An acidic protein surface poses a particular chemical problem. Its carboxylates are well solvated, so a binder that covers them must replace the lost water with salt bridges and hydrogen bonds, while also fitting the nonpolar patches between them. The surface here belongs to a branched-chain amino acid aminotransferase from Sporosarcina, and the binder is a 63-residue miniprotein. All of the complexes are computer models, and every binding outcome is a prediction drawn from them, not a measurement.

Target sequence: MLKKRMEERLASTDGPVSLFPIEKEYALRHGLISNQDITDKEWRFQAIERCLKETEEMVQEESERFLDNPISILHKPIEEFLYVESDAFQMVKVEGIALEVDDVFKVYTALFGLQLQKKWQNHIQSFMDSKLPDGSCSLLFDSDGTFSVNISLNGLDGFDEKLPIRKVVPLIYKFLFELLETFEAEN

Starting binder sequence: MRRIEHFTPRERVEYFRGKFTKRRRIFRFLKRFVAFQFPRFGQSELERQFRRAVELYQALFLN

The two are predicted to dock like this:
């Protein structure tokens, strides 16, 4: 559960704890912060890869500086997608995120695996339908025991094609964090 | 293949990226199918038809 994972993170650190904005808001709402120093967490990425859509192999590893480009850079070349991993994704049950301009529909798209149990499929879909335009999210439960998720980014609150890629990832993270909060409300 | 906990960082990234290739292929196939069936639809209607195609795929093949 999200609360337990947040409690473990706050308890496992003897010094200052760095949290993202959505995590700070959550911790304050749930009274999880006491005397700890809380600092702003910065996004770090363990993988930033440009890959070819046709072969699905990496063309180039990129530095974090690449993420300062606007997400609209993905139009050129449209034959590629960007694959990213961050240790921060563990909190929201994500392995990695592919970002692309989909060459069929020509829309900004995030694709990712979501490590939640099959029994939550209707709950996940209902949350996404309540937050996103009709048709903006599609969800499959895959044979590997995870959900495969396709989201059209234009429907995501705060998205703009001029945003640096570095700013788009937090929007996806916030969305998934909010999803996980709804599992606690079922109590 | 070795257990994932014994992977180097590079091997770990390659493993998880490889799982994406299957996800991407299924979704891309369904998008192409929908775009072929409804060539005059706008983006919003194509996305709705894609959602329906994904649901049908799940029901027929993944249950």
């Amino acid at each position: 559960m999200l609360k337990k994972r947040m409690e473990e993170r706050l308890a496992s650190t003897d010094g200052p704890v760095s949290l993202f904005p959505i995590e700070k808001e959550y911790a304050l709402r749930h009274g999880l912060i006491s005397n700890q120093d809380i600092t702003d967490k910065e996004w770090r990425f363990q993988a930033i890869e440009r890959c070819l859509k046709e072969t699905e192999e990496m063309v180039q590893e990129e530095s974090e500086r690449f993420l300062d480009n606007p997400i609209s850079i993905l139009h050129k070349p449209i034959e590629e997608f960007l694959y990213v991993e961050s240790d921060a994704f563990q909190m929201v049950k994500v392995e990695g995120i592919a970002l692309e301009v989909d060459d069929v529909f020509k829309v900004y798209t995030a694709l990712f695996g979501l490590q939640l149990q099959k029994k939550w499929q209707n709950h996940i879909q209902s949350f996404m339908d309540s937050k996103l335009p009709d048709g903006s999210c599609s969800l499959l439960f895959d044979s590997d025991g995870t959900f495969s998720v396709n989201i059209s980014l234009n429907g995501l609150d705060g998205f703009d094609e001029k945003l640096p890629i570095r700013k788009v990832v937090p929007l996806i993270y916030k969305f998934l964090f909010e999803l996980l909060e709804t599992f606690e409300a079922e109590n | 293949m070795r257990r994932i906990e014994h992977f180097t960082p590079r091997e770990r990234v390659e493993y998880f990226r490889g799982k994406f290739t299957k996800r991407r292929r299924i979704f891309r196939f369904l998008k192409r199918f929908v775009a072929f069936q409804f060539p005059r639809f706008g983006q919003s209607e194509l996305e709705r038809q894609f959602r329906r195609a994904v649901e049908l795929y799940q029901a027929l093949f993944l249950n």

The binder lays two helices across a site built largely from strands and loops. Helix 1 presents arginines and lysines to the target's acids, with Phe20 and Phe27 resting on less polar ground. Helix 2 runs past the target's Phe105 and Leu140. Each candidate makes one or more substitutions in the template, meaning the best design so far, and is compared with it.

The first candidate, Val34His, is computed to be strongly unfavorable. The binder's Val34, on helix 1, only grazes the target's Phe105, and with histidine there the complex cannot be modeled reliably. So marginal a contact does not explain the result, though a larger, polar ring may fit poorly in the space valine occupies.

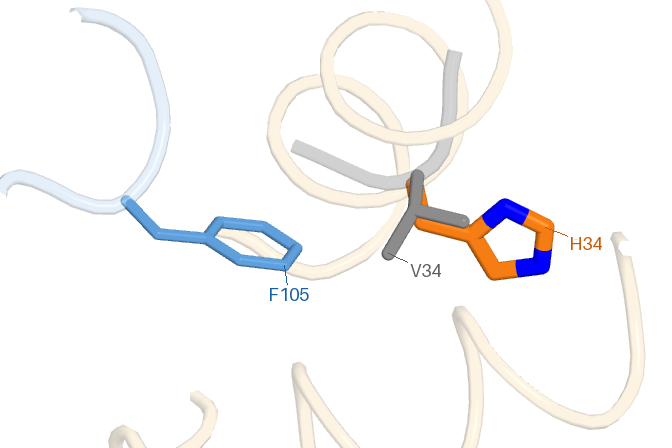
Val34His beside the target's Phe105, with the old side chain in gray, the new one in orange and the target's residues in blue. The close-ups each come from a single predicted structure, whose polar contacts are dashed; some don't hold up in repeat predictions, and the text doesn't count them.

Glu47Met, on helix 2, is computed to be neutral. Glutamate lies against the target's Phe105 and Gly135 and hydrogen bonds to its Ser152. Methionine keeps the packing and gives up the hydrogen bond, which suggests that this bond contributes little on balance. The starting design remains the template.

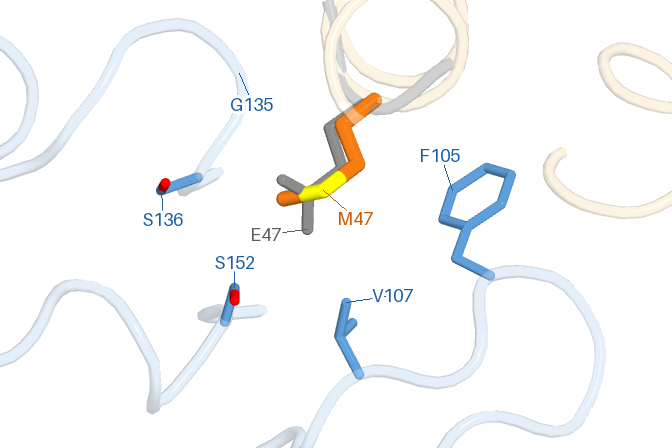
Glu47Met with the target's Phe105, Val107, Gly135, Ser136 and Ser152.

For Thr21Ser, the calculation finds no appreciable change. The threonine on helix 1 touches the target's Glu56, and serine maintains that contact while adding a hydrogen bond. An exposed hydrogen bond competes with water, which may be why it earns nothing here. The substitution is not kept.

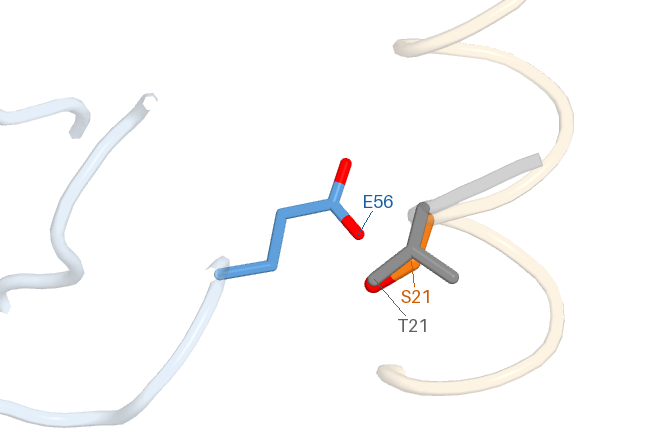
Thr21Ser next to the target's Glu56.

Phe50Met is computed to be favorable. On helix 2, the phenylalanine contacts the target's Phe105, Ser138 and Asn150, whereas methionine touches only Phe105. Contacts also shift along helix 1: the binder's Thr21 gains a hydrogen bond to the target's Glu56, while its Lys19 and Arg28 lose salt bridges. These changes do not readily explain the gain. Possibly a flexible chain settles more easily than a rigid ring beside the polar serine and asparagine. This candidate becomes the template.

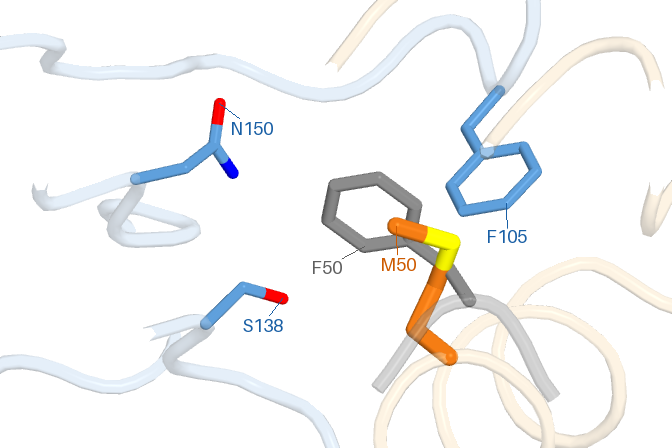
Phe50Met with the target's Phe105, Ser138 and Asn150.

On the new template, Glu47Met again comes out neutral in the prediction. Methionine preserves the contacts with the target's Phe105 and Gly135 but not the bond to Ser152, and the binder's Gln43 picks up a hydrogen bond to the Phe105 backbone. Glutamate stays.

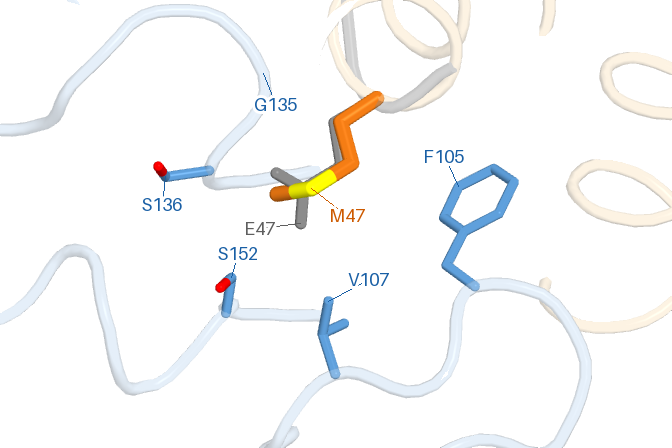
Glu47Met in the Met50 template, shown with the target's Phe105, Val107, Gly135, Ser136 and Ser152.

Arg17Gly is computed to be unfavorable. This helix 1 arginine forms a salt bridge with the target's Glu49 and packs against both Glu49 and Tyr83. Glycine makes no lasting contact, and the binder's neighboring Val13 and Phe20 lose some packing too. The likely cost is the loss of a side chain that supplies both charge and nonpolar surface, perhaps compounded by glycine's tendency to loosen a helix. Arg17 is retained.

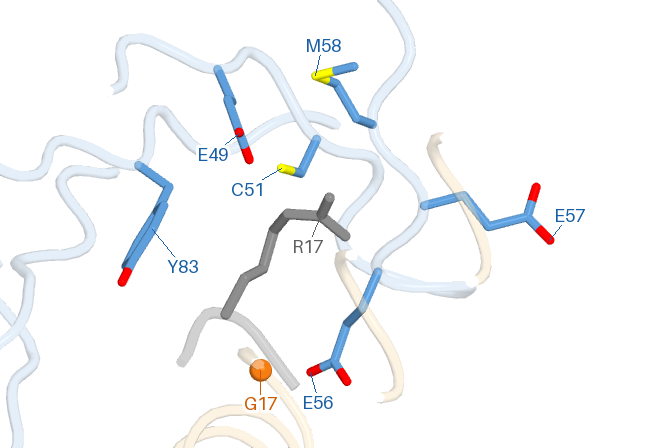
Arg17Gly with the target's Glu49, Cys51, Glu56, Glu57, Met58 and Tyr83.

Val13Arg/Phe16Tyr/Phe20Ile/Thr21Gly, all on helix 1, gives a favorable computed result. Where valine touches only the target's Ala47, Arg13 also forms salt bridges with Glu49 and Glu85 and hydrogen bonds to the backbone of Gln46. Tyr16 rests on the target's Glu95, as phenylalanine does. Ile20 covers less of the target than Phe20 but holds on to Tyr83, Ala98 and Phe112, while Gly21 nearly loses touch with Glu56.

Placing a cation between two glutamates is a plausible source of the gain, but no substitution in this set is tested alone, so none can be given the credit. All four pass into the template.

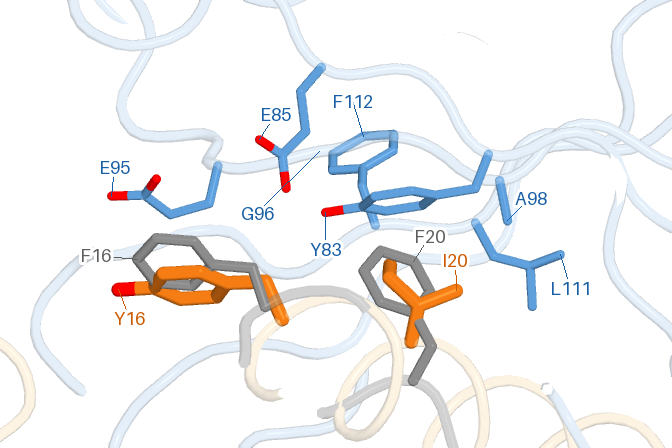
Phe20Ile and Phe16Tyr with the target's Tyr83, Glu85, Glu95, Gly96, Ala98, Leu111 and Phe112.

With Arg32Leu, predicted binding is essentially unchanged. In this template the helix 1 arginine simply packs against the target's Val104, and leucine does the same. A hydrocarbon contact appears to be sufficient here, but leucine offers no advantage and is not adopted.

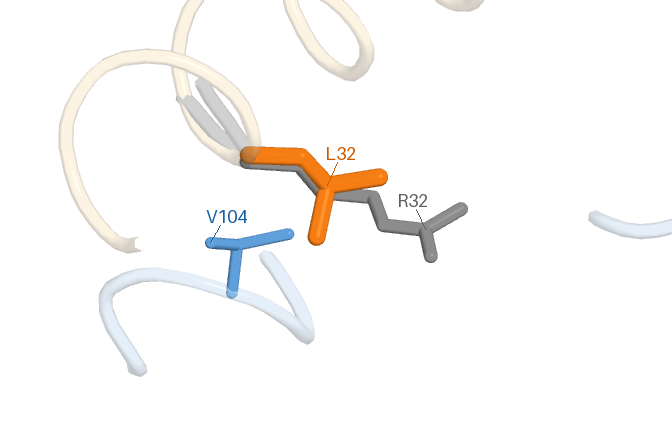
Arg32Leu against the target's Val104.

Leu46Lys is also computed to be neutral. Both side chains reach from helix 2 to the target's Phe105, lysine presumably using its methylene groups in place of leucine's branched chain. The binder's Val34 and Gln43 gain contact with that ring, while its Glu47 loses the hydrogen bond to the target's Ser152. The template is unchanged.

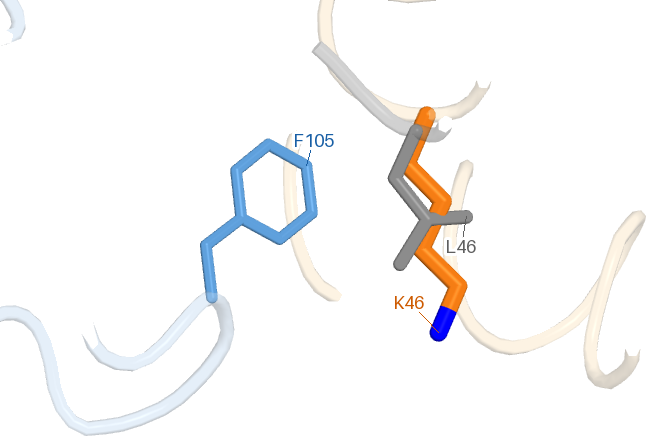
Leu46Lys against the target's Phe105.

The computed effect of Val34Phe is strongly unfavorable. Valine's slight contact with the target's Phe105 gives way to no persistent contact at all, and the binder's Lys31 and Glu47 lose their hydrogen bonds to the target's Asn150 and Ser152. Since histidine also fares badly here, polarity alone is an unlikely explanation. Either ring may be too bulky, disturbing the binder's own packing or its seating on the target. Valine stays.

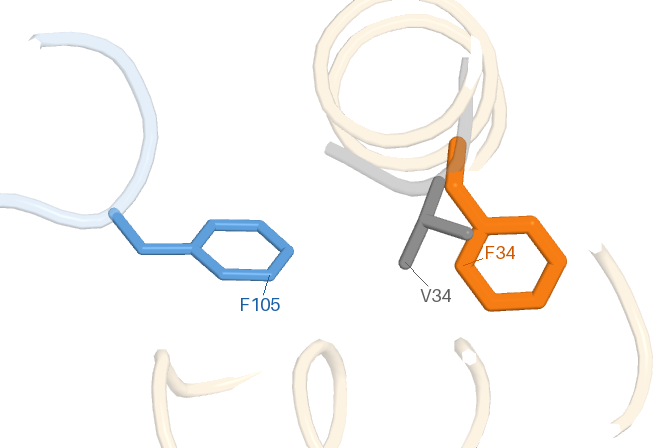
Val34Phe near the target's Phe105.

Arg28His/Gln43Met/Arg51Ser/Leu62Ile is computed to be unfavorable. On helix 1, His28 still touches the target's Val104 but replaces a salt bridge to Asp103 with a hydrogen bond. On helix 2, Met43 contacts the target's Phe105 instead of Val107, and Ser51 gives up arginine's packing on Gln125 and its salt bridge to Asp129. In the terminal loop, Ile62 keeps the target's Leu140 and adds Asp142, while the binder's Lys22 loses its salt bridge to that aspartate. The loss of ion pairs is a reasonable explanation, although the individual effects cannot be separated. The set is discarded.

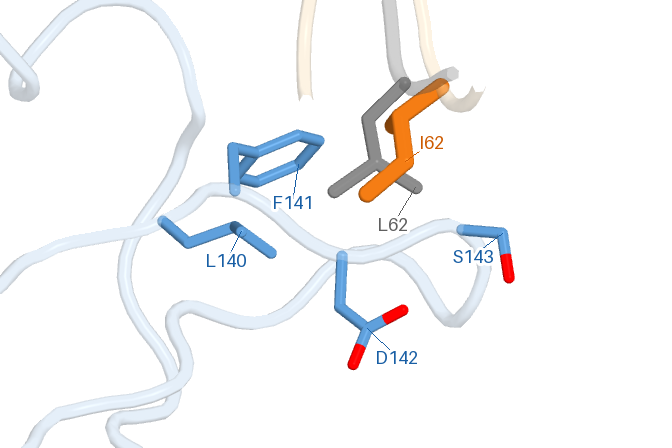
Leu62Ile with the target's Leu140, Phe141, Asp142 and Ser143.

Glu47Met, tried on the current template, makes no real difference to the computed outcome. Methionine again packs on the target's Phe105 and Gly135 without bonding to Ser152, and the binder's Gln43 again finds the Phe105 backbone. Agreement across different templates suggests that neither the charge nor the hydrogen bond of Glu47 is essential, though the template keeps it.

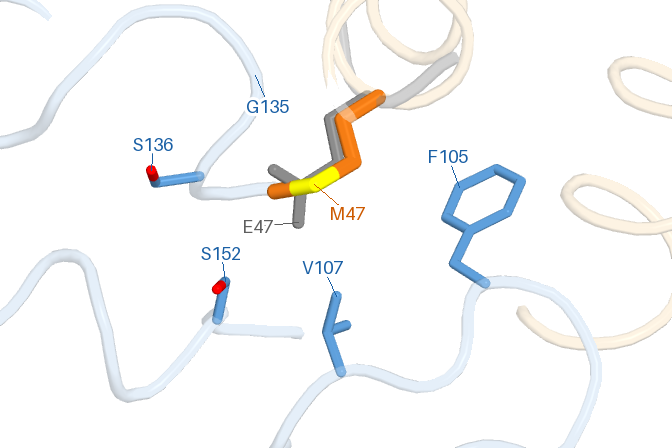
Glu47Met in the template containing Arg13, shown with the target's Phe105, Val107, Gly135, Ser136 and Ser152.

At the binder's C-terminus, Asn63Asp is computed to be neutral. A backbone hydrogen bond to the target's Lys118 is exchanged for a salt bridge with the same lysine. Chain ends tend to be mobile and well solvated, which could limit the value of an ion pair there. Asparagine remains.

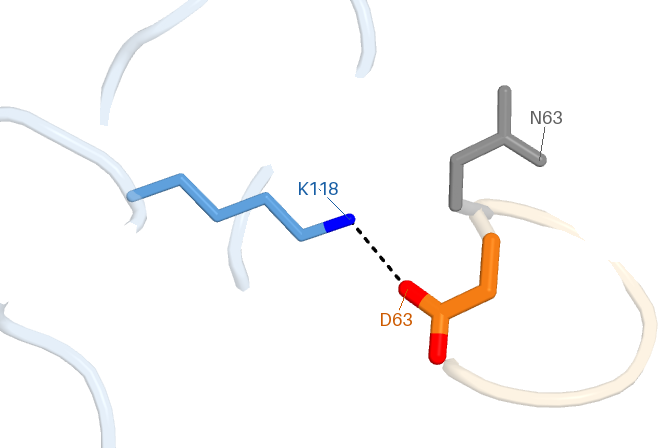
Asn63Asp beside the target's Lys118.

The prediction for Tyr16Arg/Phe27Ser/Lys31Val/Glu47Lys is unfavorable. Arg16 keeps contact with the target's Glu95 and adds a salt bridge to Glu85, and Lys47 packs much as glutamate does. The larger changes lie in the middle of helix 1. Phe27 spreads across the target's Leu111, Ser138, Leu140, Ser148, Val149 and Asn150, whereas serine offers just a hydrogen bond to Asn150. Val31 still touches the target's Val104 and Phe105 but lacks lysine's salt bridge to Asp102 and hydrogen bond to Asn150. These losses probably outweigh the new ion pair, though no single substitution can be blamed. None is carried forward.

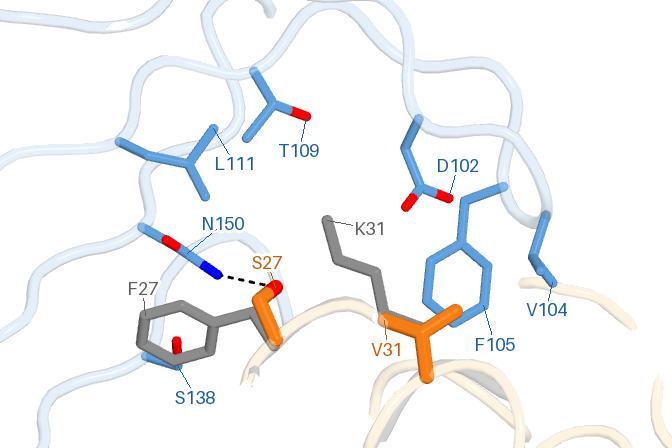
Phe27Ser and Lys31Val with the target's Asp102, Val104, Phe105, Thr109, Leu111, Ser138 and Asn150.

Arg25Lys leaves computed binding about where it was. Either cation on helix 1 forms a salt bridge with the target's Glu56. Lysine trades arginine's packing on that residue for a hydrogen bond to the backbone of the target's Glu54. With the charge pairing preserved, the exact shape seems to matter little, and arginine is kept.

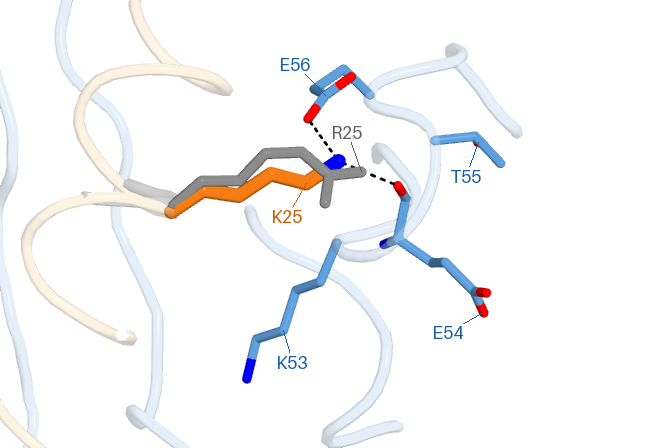
Arg25Lys with the target's Lys53, Glu54, Thr55 and Glu56.

Arg17Glu/Arg28Glu/Glu47Tyr/Arg51Gln is computed to be strongly unfavorable. No dependable binding pose emerges, so the new contacts cannot be described. In the template, the three arginines pair with the target's Glu49, Asp103 and Asp129. Two now carry the same charge as their former partners and the third is uncharged, while position 47 gains a bulky ring. Electrostatic repulsion is a likely contributor, but the substitutions are not separated. The template stands.

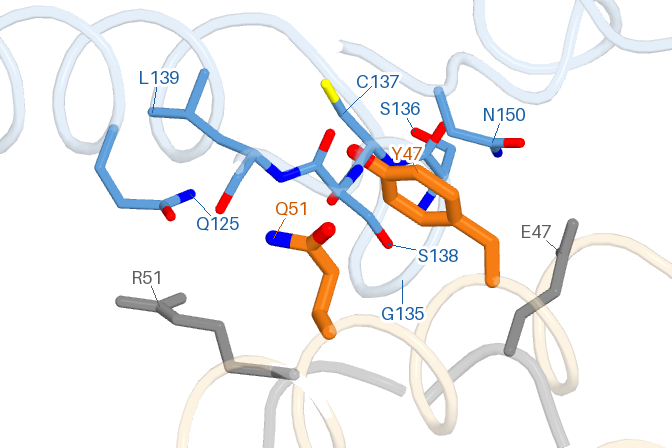
Glu47Tyr and Arg51Gln, overlaid on the template's pose, with the target's Gln125, Gly135, Ser136, Cys137, Ser138, Leu139 and Asn150.

The best design overall is therefore Val13Arg/Phe16Tyr/Phe20Ile/Thr21Gly/Phe50Met. Its interface is modeled with confidence, and its predicted binding is far more favorable than that of the starting design.

Final binder sequence: MRRIEHFTPRERREYYRGKIGKRRRIFRFLKRFVAFQFPRFGQSELERQMRRAVELYQALFLN

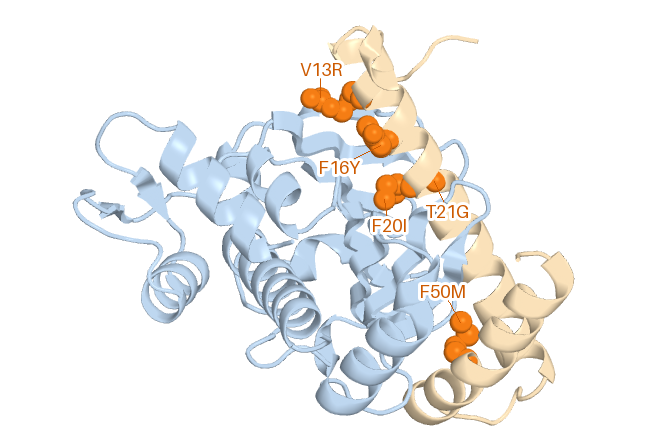
The whole final complex, with the target in pale blue, the binder in pale orange and the side chains that differ from the start as orange spheres.

For this target, the predictions favor long, positively charged side chains that meet its acids. The best-supported single case is the binder's Arg17, paired with the target's Glu49. In the final model, Arg13 also engages the target's Glu49 and Glu85, Arg23 its Asp144, Arg24 its Glu100, Arg28 its Asp103, Lys31 its Asp102 and Arg51 its Asp129. These positions are either untested or changed only in groups, so their individual worth is less certain. Either arginine or lysine serves at binder position 25.

Between the charges, the models favor fitted nonpolar contacts: the binder's Ile20 on the target's Tyr83, Ala98 and Phe112, its Phe27 across Leu111 and Leu140, and methionine rather than phenylalanine at position 50, against the target's Phe105. Binder positions 21, 32, 46, 47 and 63 tolerate the alternatives tested singly, with no computed gain. The predictions argue against bulky rings in place of the binder's Val34, against sets of substitutions that strip away the Phe27 packing, and against removing or reversing the positive charges that face the target's carboxylates.